The target was nitrogen regulatory protein P-II from Novosphingobium: MIQTFTRKRIDILVDAPLTDWLVEKARQAGIPHHSLLPVHSGEGRSGTWRDDDGFGSVAKRMFVAVSNEEKVGHLLELLAPRIETHGLVITVYDVEVIRGERF

The starting design was a 91-residue minibinder: SLLVKKQLKSIKKEIQDLISKLEGGEMSFEKVKEKLTEEVKIFKSIMEKLGSPMAKVAQKLLFYIDGAESDSVIKSLAQQAVKLVEKAIAN

The predicted pose of the binder on its target:
Amino acid sequence: MIQTFTRKRIDILVDAPLTDWLVEKARQAGIPHHSLLPVHSGEGRSGTWRDDDGFGSVAKRMFVAVSNEEKVGHLLELLAPRIETHGLVITVYDVEVIRGERF
Amino acid sequence: SLLVKKQLKSIKKEIQDLISKLEGGEMSFEKVKEKLTEEVKIFKSIMEKLGSPMAKVAQKLLFYIDGAESDSVIKSLAQQAVKLVEKAIAN
């Protein structure tokens, strides 16, 4: 029987030019490890976007990290002043991890 | 028009100079942020007069520049501004 641990996963849809800014905020919150996933295309309240070049759109990335409630809460506090201006789409949810002693 | 292309090329050159001065330590982060903001505002105004959708992208860049707190972030945003101006020149 494999032991699992409950942790927090945070996913942030972010414009590509902002990824360095977001990574800096995550490190400040104590979340040094993440993945950045390319986003091929999508549609939101403000319209559509694609990873290829478009005059009215900006490429997006998905920031993904697994951490604990305290550190994720800290990151959310750091991001709060810019959520609207930077158009961040943030989701937080519980995940089961296999090697929870490492998180 | 030819006058608009001259203005856009001047904006591009100015932003490129800001990047170089930041990298060379010749200009402070705060001064680069201020001057980059000025150049992107001029670019946005030109795009608004032309009815270009690039005006909306320029406004997004202004919001991002306002939130920048490091040389790395302001440099990345300046490089994105150069690319946007280059696309406007090519049209």

The site on the target had three parts. Just after D15, a helix presented the nonpolar surfaces of P17, L18 and W21 alongside the charged D20, E24 and K25. A loop running from G54 to V58 offered the aromatic ring of F55, and R82, T85 and H86 formed another patch. The binder faced all this with its third and fourth helices and the loop between them.

Every structure and outcome here was computed by a structure prediction model, and none has been tested in the lab. Each trial made one replacement in the best design so far, called the baseline, and was judged against it.

The first trial was G67Q, in the binder's third helix, where the glycine only grazed the target's W21, R82 and H86. Predicted affinity decreased, and the starting design remained the baseline. The variant could not be placed on the target with confidence, so its contacts are unknown. Glutamine may have been too long for a spot so close to the target's surface.

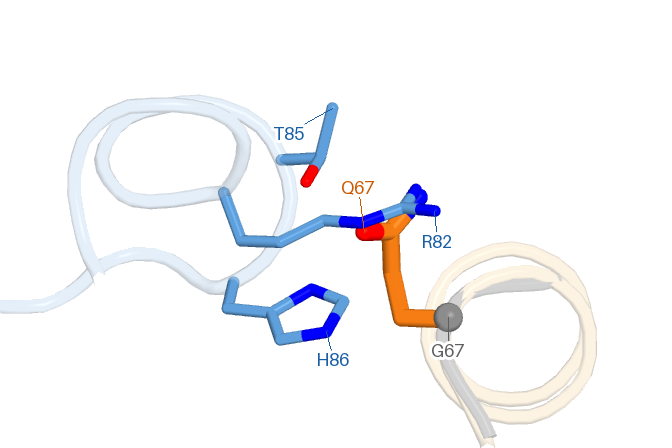
G67Q is shown with the variant laid onto the earlier design's pose, with the old residue in gray, the new side chain in orange and the target's R82, T85 and H86 in blue. Dashes in these pictures mark polar contacts in a single prediction; only those that persist from model to model count as bonds in the text.

K13A shortened a lysine in the binder's first helix that had no consistent contact with the target. Predicted binding was essentially unchanged, and K13 stayed. The alanine found no partner either, as might be expected away from the interface.

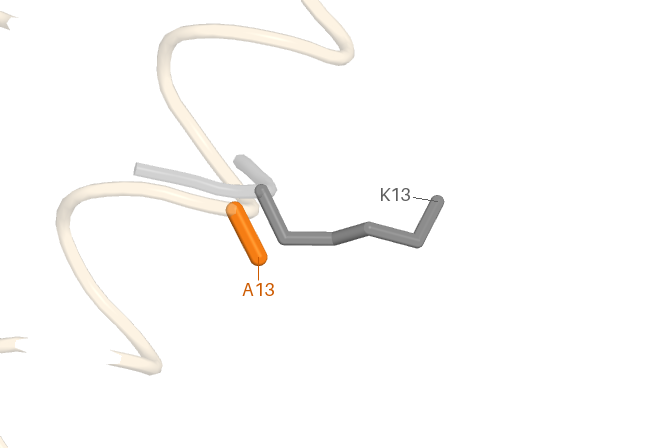
K13A is shown with no target residue near enough to draw.

In the fourth helix, Q80H replaced a glutamine that rested against the target's P17. This replacement was predicted to boost binding, and it entered the baseline. Histidine lay against the same proline, so the difference probably came from the quality of the fit. Flat aromatic rings often sit well on proline, and histidine has less flexibility to lose on binding than glutamine.

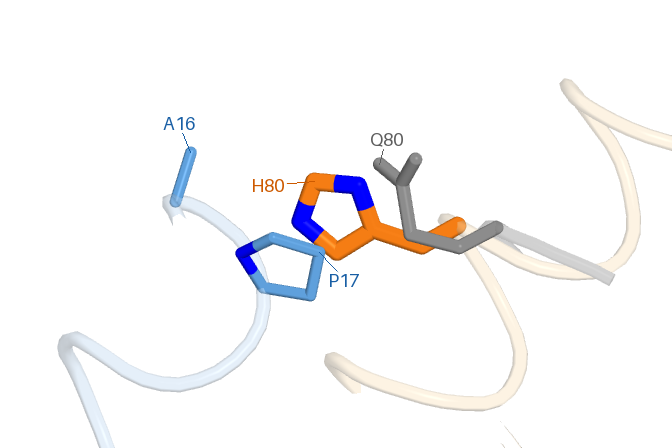
Q80H is shown beside the target's A16 and P17.

G67A added just a methyl group to the glycine that skimmed the target's W21, R82 and H86. The variant was expected to be a weaker binder and was set aside. Alanine made only faint contact with R82 and H86, and two salt bridges disappeared, from binder D66 to target R82 and from binder E69 to target K25. The binder's Y64 also came off the target's P17. Meanwhile, the binder's K60 reached the target's D15 and V58, but ended up near the like charge of the target's own K60. The methyl group seems to have shifted the binder without earning a useful contact itself.

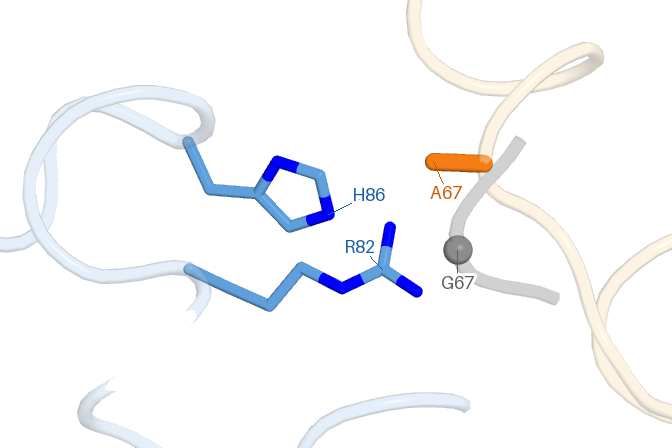
G67A is shown with the target's R82 and H86.

Next door, D66Q removed the negative charge from the aspartate that formed a salt bridge with the target's R82. The change was predicted to diminish binding, so D66 was kept. Glutamine held no lasting contact with the target. Once again binder Y64 left P17, and binder K60 paired with the target's D15 while approaching the target's K60. The simplest reading is that a neutral amide could not stand in for a carboxylate opposite arginine.

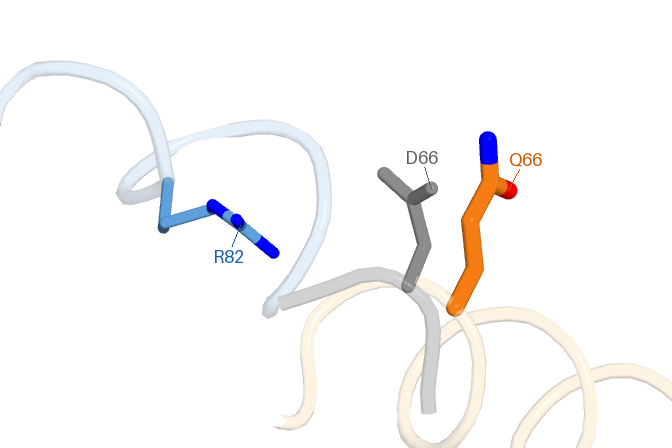
D66Q is shown with the target's R82.

At the binder's C-terminus, N91I replaced an asparagine that leaned on the target's F55. Predicted affinity stayed about level, and the baseline did not change. Isoleucine also lay against F55. A nonpolar side chain usually suits an aromatic neighbor, but the end of a chain may be too mobile to profit from the match.

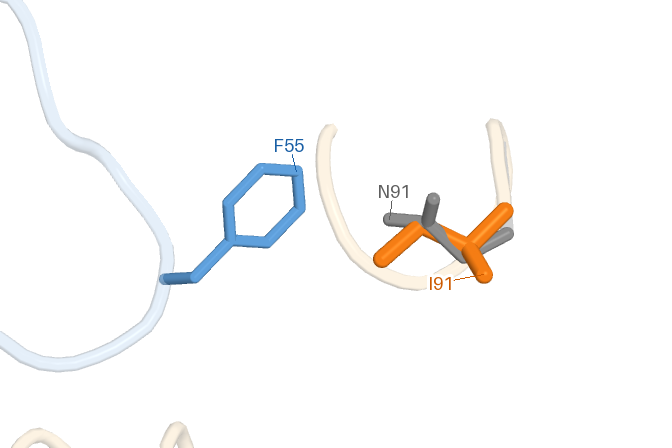
N91I is shown next to the target's F55.

K87R exchanged one positive residue for another in the fourth helix, where the lysine lightly brushed the target's G54 and F55. It was expected neither to help nor to hurt, and it was not carried forward. Arginine settled against G54 and hydrogen-bonded to the target's backbone at D53 and G54. Those bonds may have done little more than replace ones the loop could make with water.

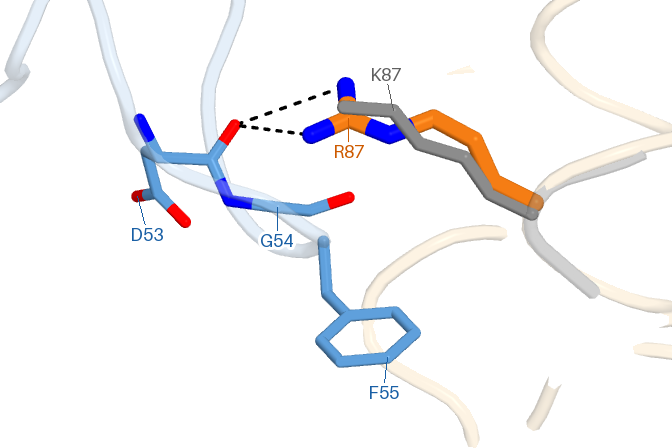
K87R is shown with the target's D53, G54 and F55.

N91M returned to the terminal asparagine and its contact with the target's F55. There was no appreciable change in predicted binding, so asparagine remained. Methionine only grazed the ring, another hint that little depended on this side chain.

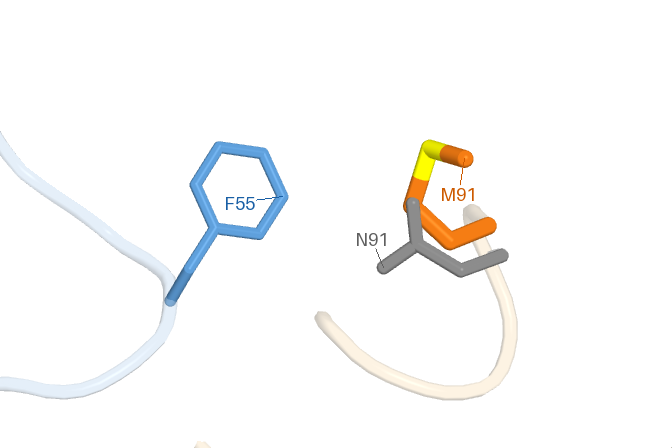
N91M is shown alongside the target's F55.

H80L put leucine in place of the histidine lying on the target's P17. Predicted affinity decreased, and H80 was retained. Leucine still touched P17, but the binder's Y64 and L77 both lost contact with it. A new hydrogen bond from binder S72 to target D20, and a contact between binder L84 and target F55, did not make up the difference. Shape appears to have mattered more than greasiness here, with a flat ring perhaps leaving room for its neighbors to share the proline.

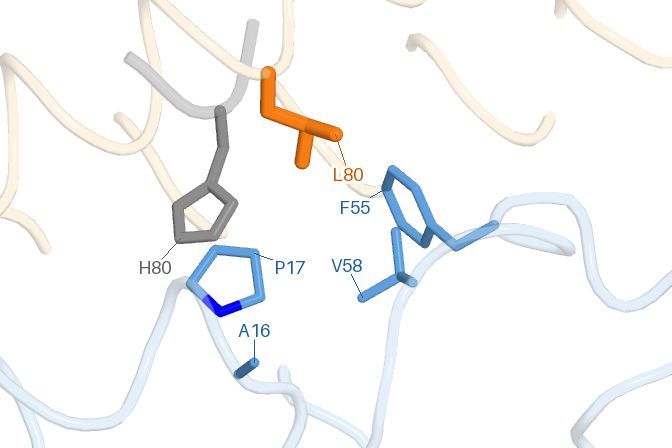
H80L is shown among the target's A16, P17, F55 and V58.

V73I added one carbon to a fourth-helix valine that sat against the target's D20 and W21. The replacement was expected to hurt and was dropped. No reliable binding arrangement emerged for this variant, leaving no contacts to explain the result. One possibility is that valine already filled the space beside the tryptophan.

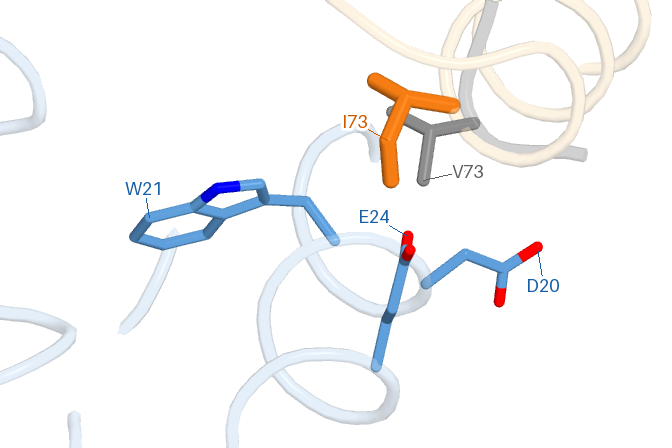
V73I is shown with the target's D20, W21 and E24.

One residue earlier, S72R replaced a serine that had only glancing contact with the target's D20 and E24 in the baseline. The variant was expected to be a stronger binder and became the new baseline, now carrying both H80 and R72. Arginine formed a salt bridge with D20. Bringing a positive charge to this acidic side of the target's helix was the likely benefit.

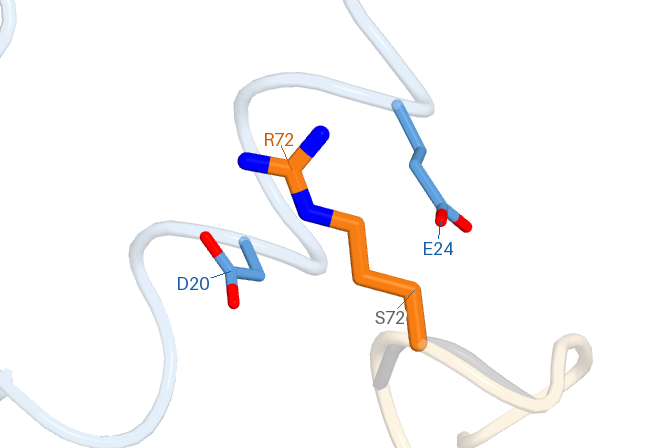
S72R is shown beside the target's D20 and E24.

L61Y changed a third-helix leucine that made no regular contact with the target. Predicted affinity increased by a large margin, and Y61 joined the baseline. The tyrosine reached the target's P17, adding another ring to the group around that proline. Elsewhere, binder V57 gained a contact with target S57, while binder Y64 gave up one with target H86. The longer aromatic side chain probably closed a gap that leucine could not span.

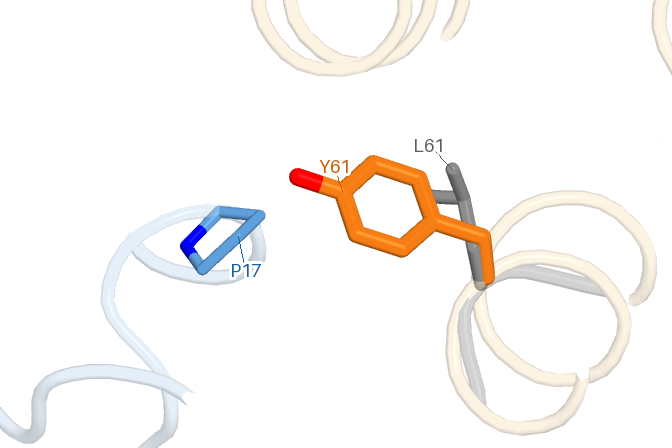
L61Y is shown with the target's P17.

L84G removed the side chain of a fourth-helix leucine that had no stable partner on the target. This was predicted to diminish binding, so L84 stayed. Glycine made no contact either. Binder S76 lost its packing against target D20, binder V73 picked up D20 and E24, and the K60 residues of the two chains drew close. The cost was probably indirect, since glycine tends to destabilize helices and the leucine may have supported neighbors that did touch the target.

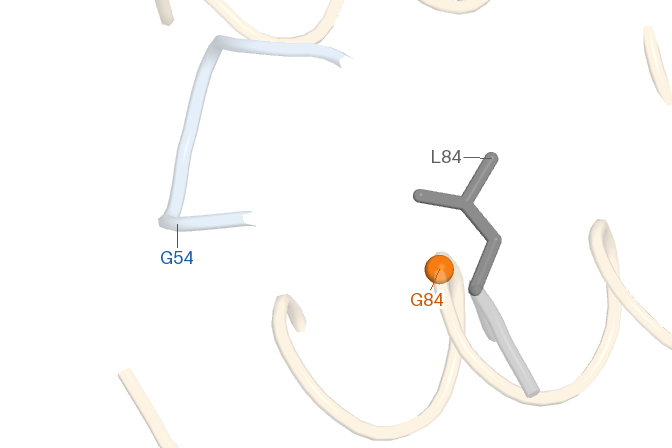
L84G is shown with the target's G54.

N91Q lengthened the terminal asparagine, still resting on the target's F55, while keeping its amide group. The variant was expected to bind about as well as the baseline and was not adopted. Glutamine kept the F55 contact, suggesting that this position was as indifferent to length as to polarity.

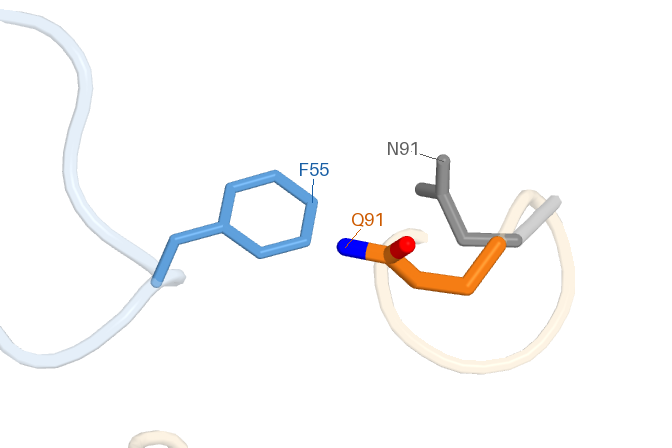
N91Q is shown near the target's F55.

In the third helix, V57G took away a valine that nestled against the target's G56, S57 and V58. Predicted affinity went down, and the valine was kept. Glycine no longer engaged the loop, and the binder's P53 also lost its contact with G56. The lost packing is the likeliest cause, although a more flexible helix may have contributed.

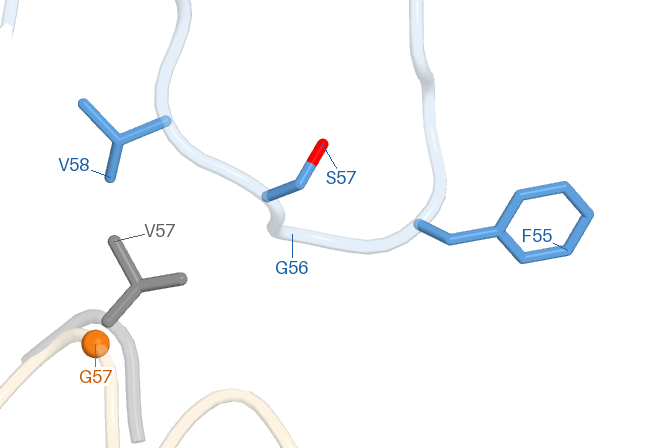
V57G is shown with the target's F55, G56, S57 and V58.

R72K kept the positive charge at the position where arginine paired with the target's D20. Predicted binding hardly moved, and R72 remained in the baseline. Lysine did not form the salt bridge and sat near the target's positively charged R27, while binder V73 gained a contact with D20. This suggests that a positive charge near the acidic patch mattered more than one particular ion pair.

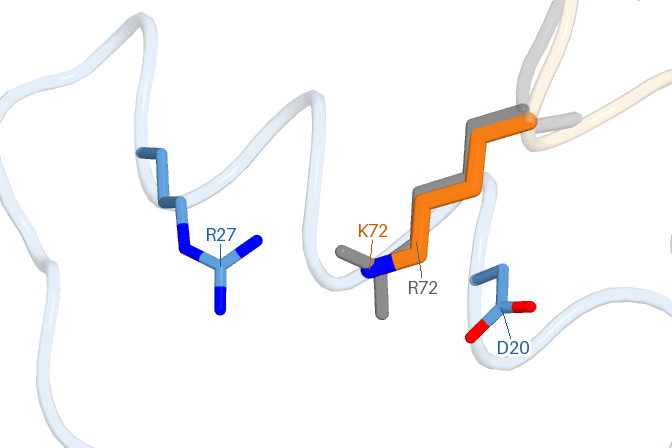
R72K is shown with the target's D20 and R27.

F63M swapped the third-helix ring that lay against the target's T85 for a flexible nonpolar chain. The replacement was predicted to be roughly neutral, so F63 stayed. Methionine covered the same threonine, which implies that this contact did not require an aromatic ring.

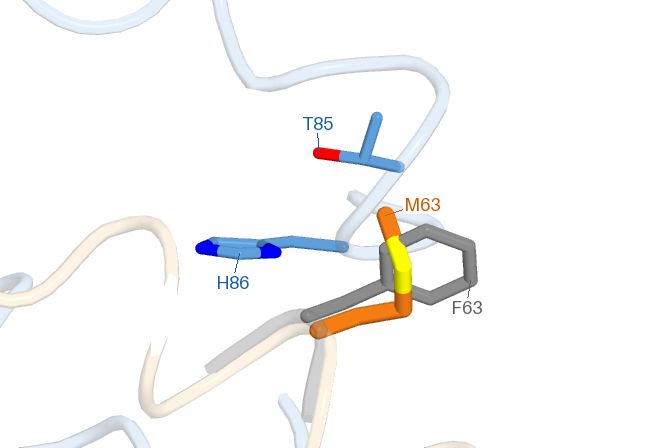
F63M is shown beside the target's T85 and H86.

G67S placed a small polar side chain at the glycine that brushed the target's W21, R82 and H86. Predicted affinity was about the same, and glycine was retained. Serine fitted against W21 and R82 and hydrogen-bonded to H86. Elsewhere, binder R72 lost its salt bridge with target D20, binder V73 touched target E24, and binder E69 came near the like charge of E24. The hydrogen bond may have paid for the room that serine took up, something alanine could not do and glutamine was perhaps too large to manage.

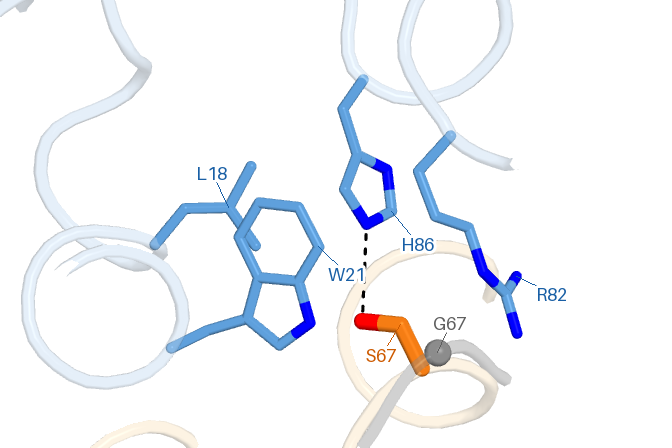
G67S is shown among the target's L18, W21, R82 and H86.

The best design of the series combined L61Y, S72R and Q80H, and it was expected to be a much stronger binder than the starting design. Its interface was predicted with confidence.

Its sequence was: SLLVKKQLKSIKKEIQDLISKLEGGEMSFEKVKEKLTEEVKIFKSIMEKLGSPMAKVAQKYLFYIDGAESDRVIKSLAQHAVKLVEKAIAN

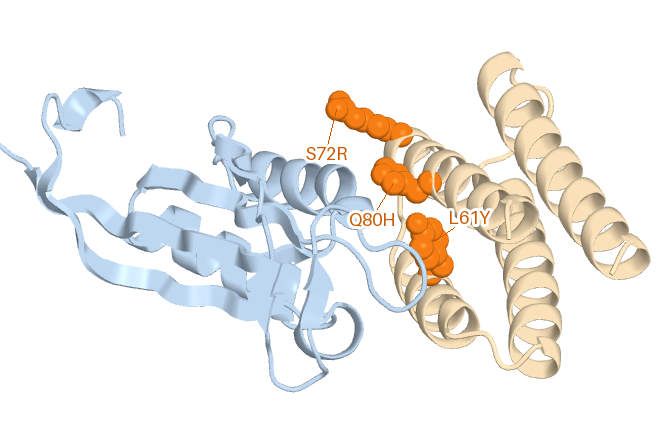
The whole final complex is shown with the target in pale blue, the binder in pale orange and the side chains that differ from the start as orange spheres.

Above all, the predictions favored a binder that surrounded the target's P17. Binder Y61, Y64, L77 and H80 all met there, with Y64 also touching the target's L18 and hydrogen-bonding to D15. Tyrosine at binder position 61 gave the largest predicted gain, and histidine at 80 ranked above both glutamine and leucine, so flat rings looked like the best partners for this proline.

Around that center, the predictions favored complementary charges: an acid at binder position 66 opposite the target's R82, and arginine or lysine at 72 near the target's D20. In the best design, binder E69, S70 and S76 added polar links to target K25, E24 and D20, respectively, though none of the three was varied. Valine suited both binder position 57, against the target's G56 to V58, and position 73, against W21. Either phenylalanine or methionine served at 63, against the target's T85.

The changes to avoid in the binder, by the same predictions, were enlarging V73 to isoleucine, neutralizing D66, and putting glycine in place of V57 or L84. Position 67 did best with glycine or serine, and worse with alanine or glutamine. The replacements tried at binder positions 13, 87 and 91 made little difference to predicted binding, even when they added hydrogen bonds.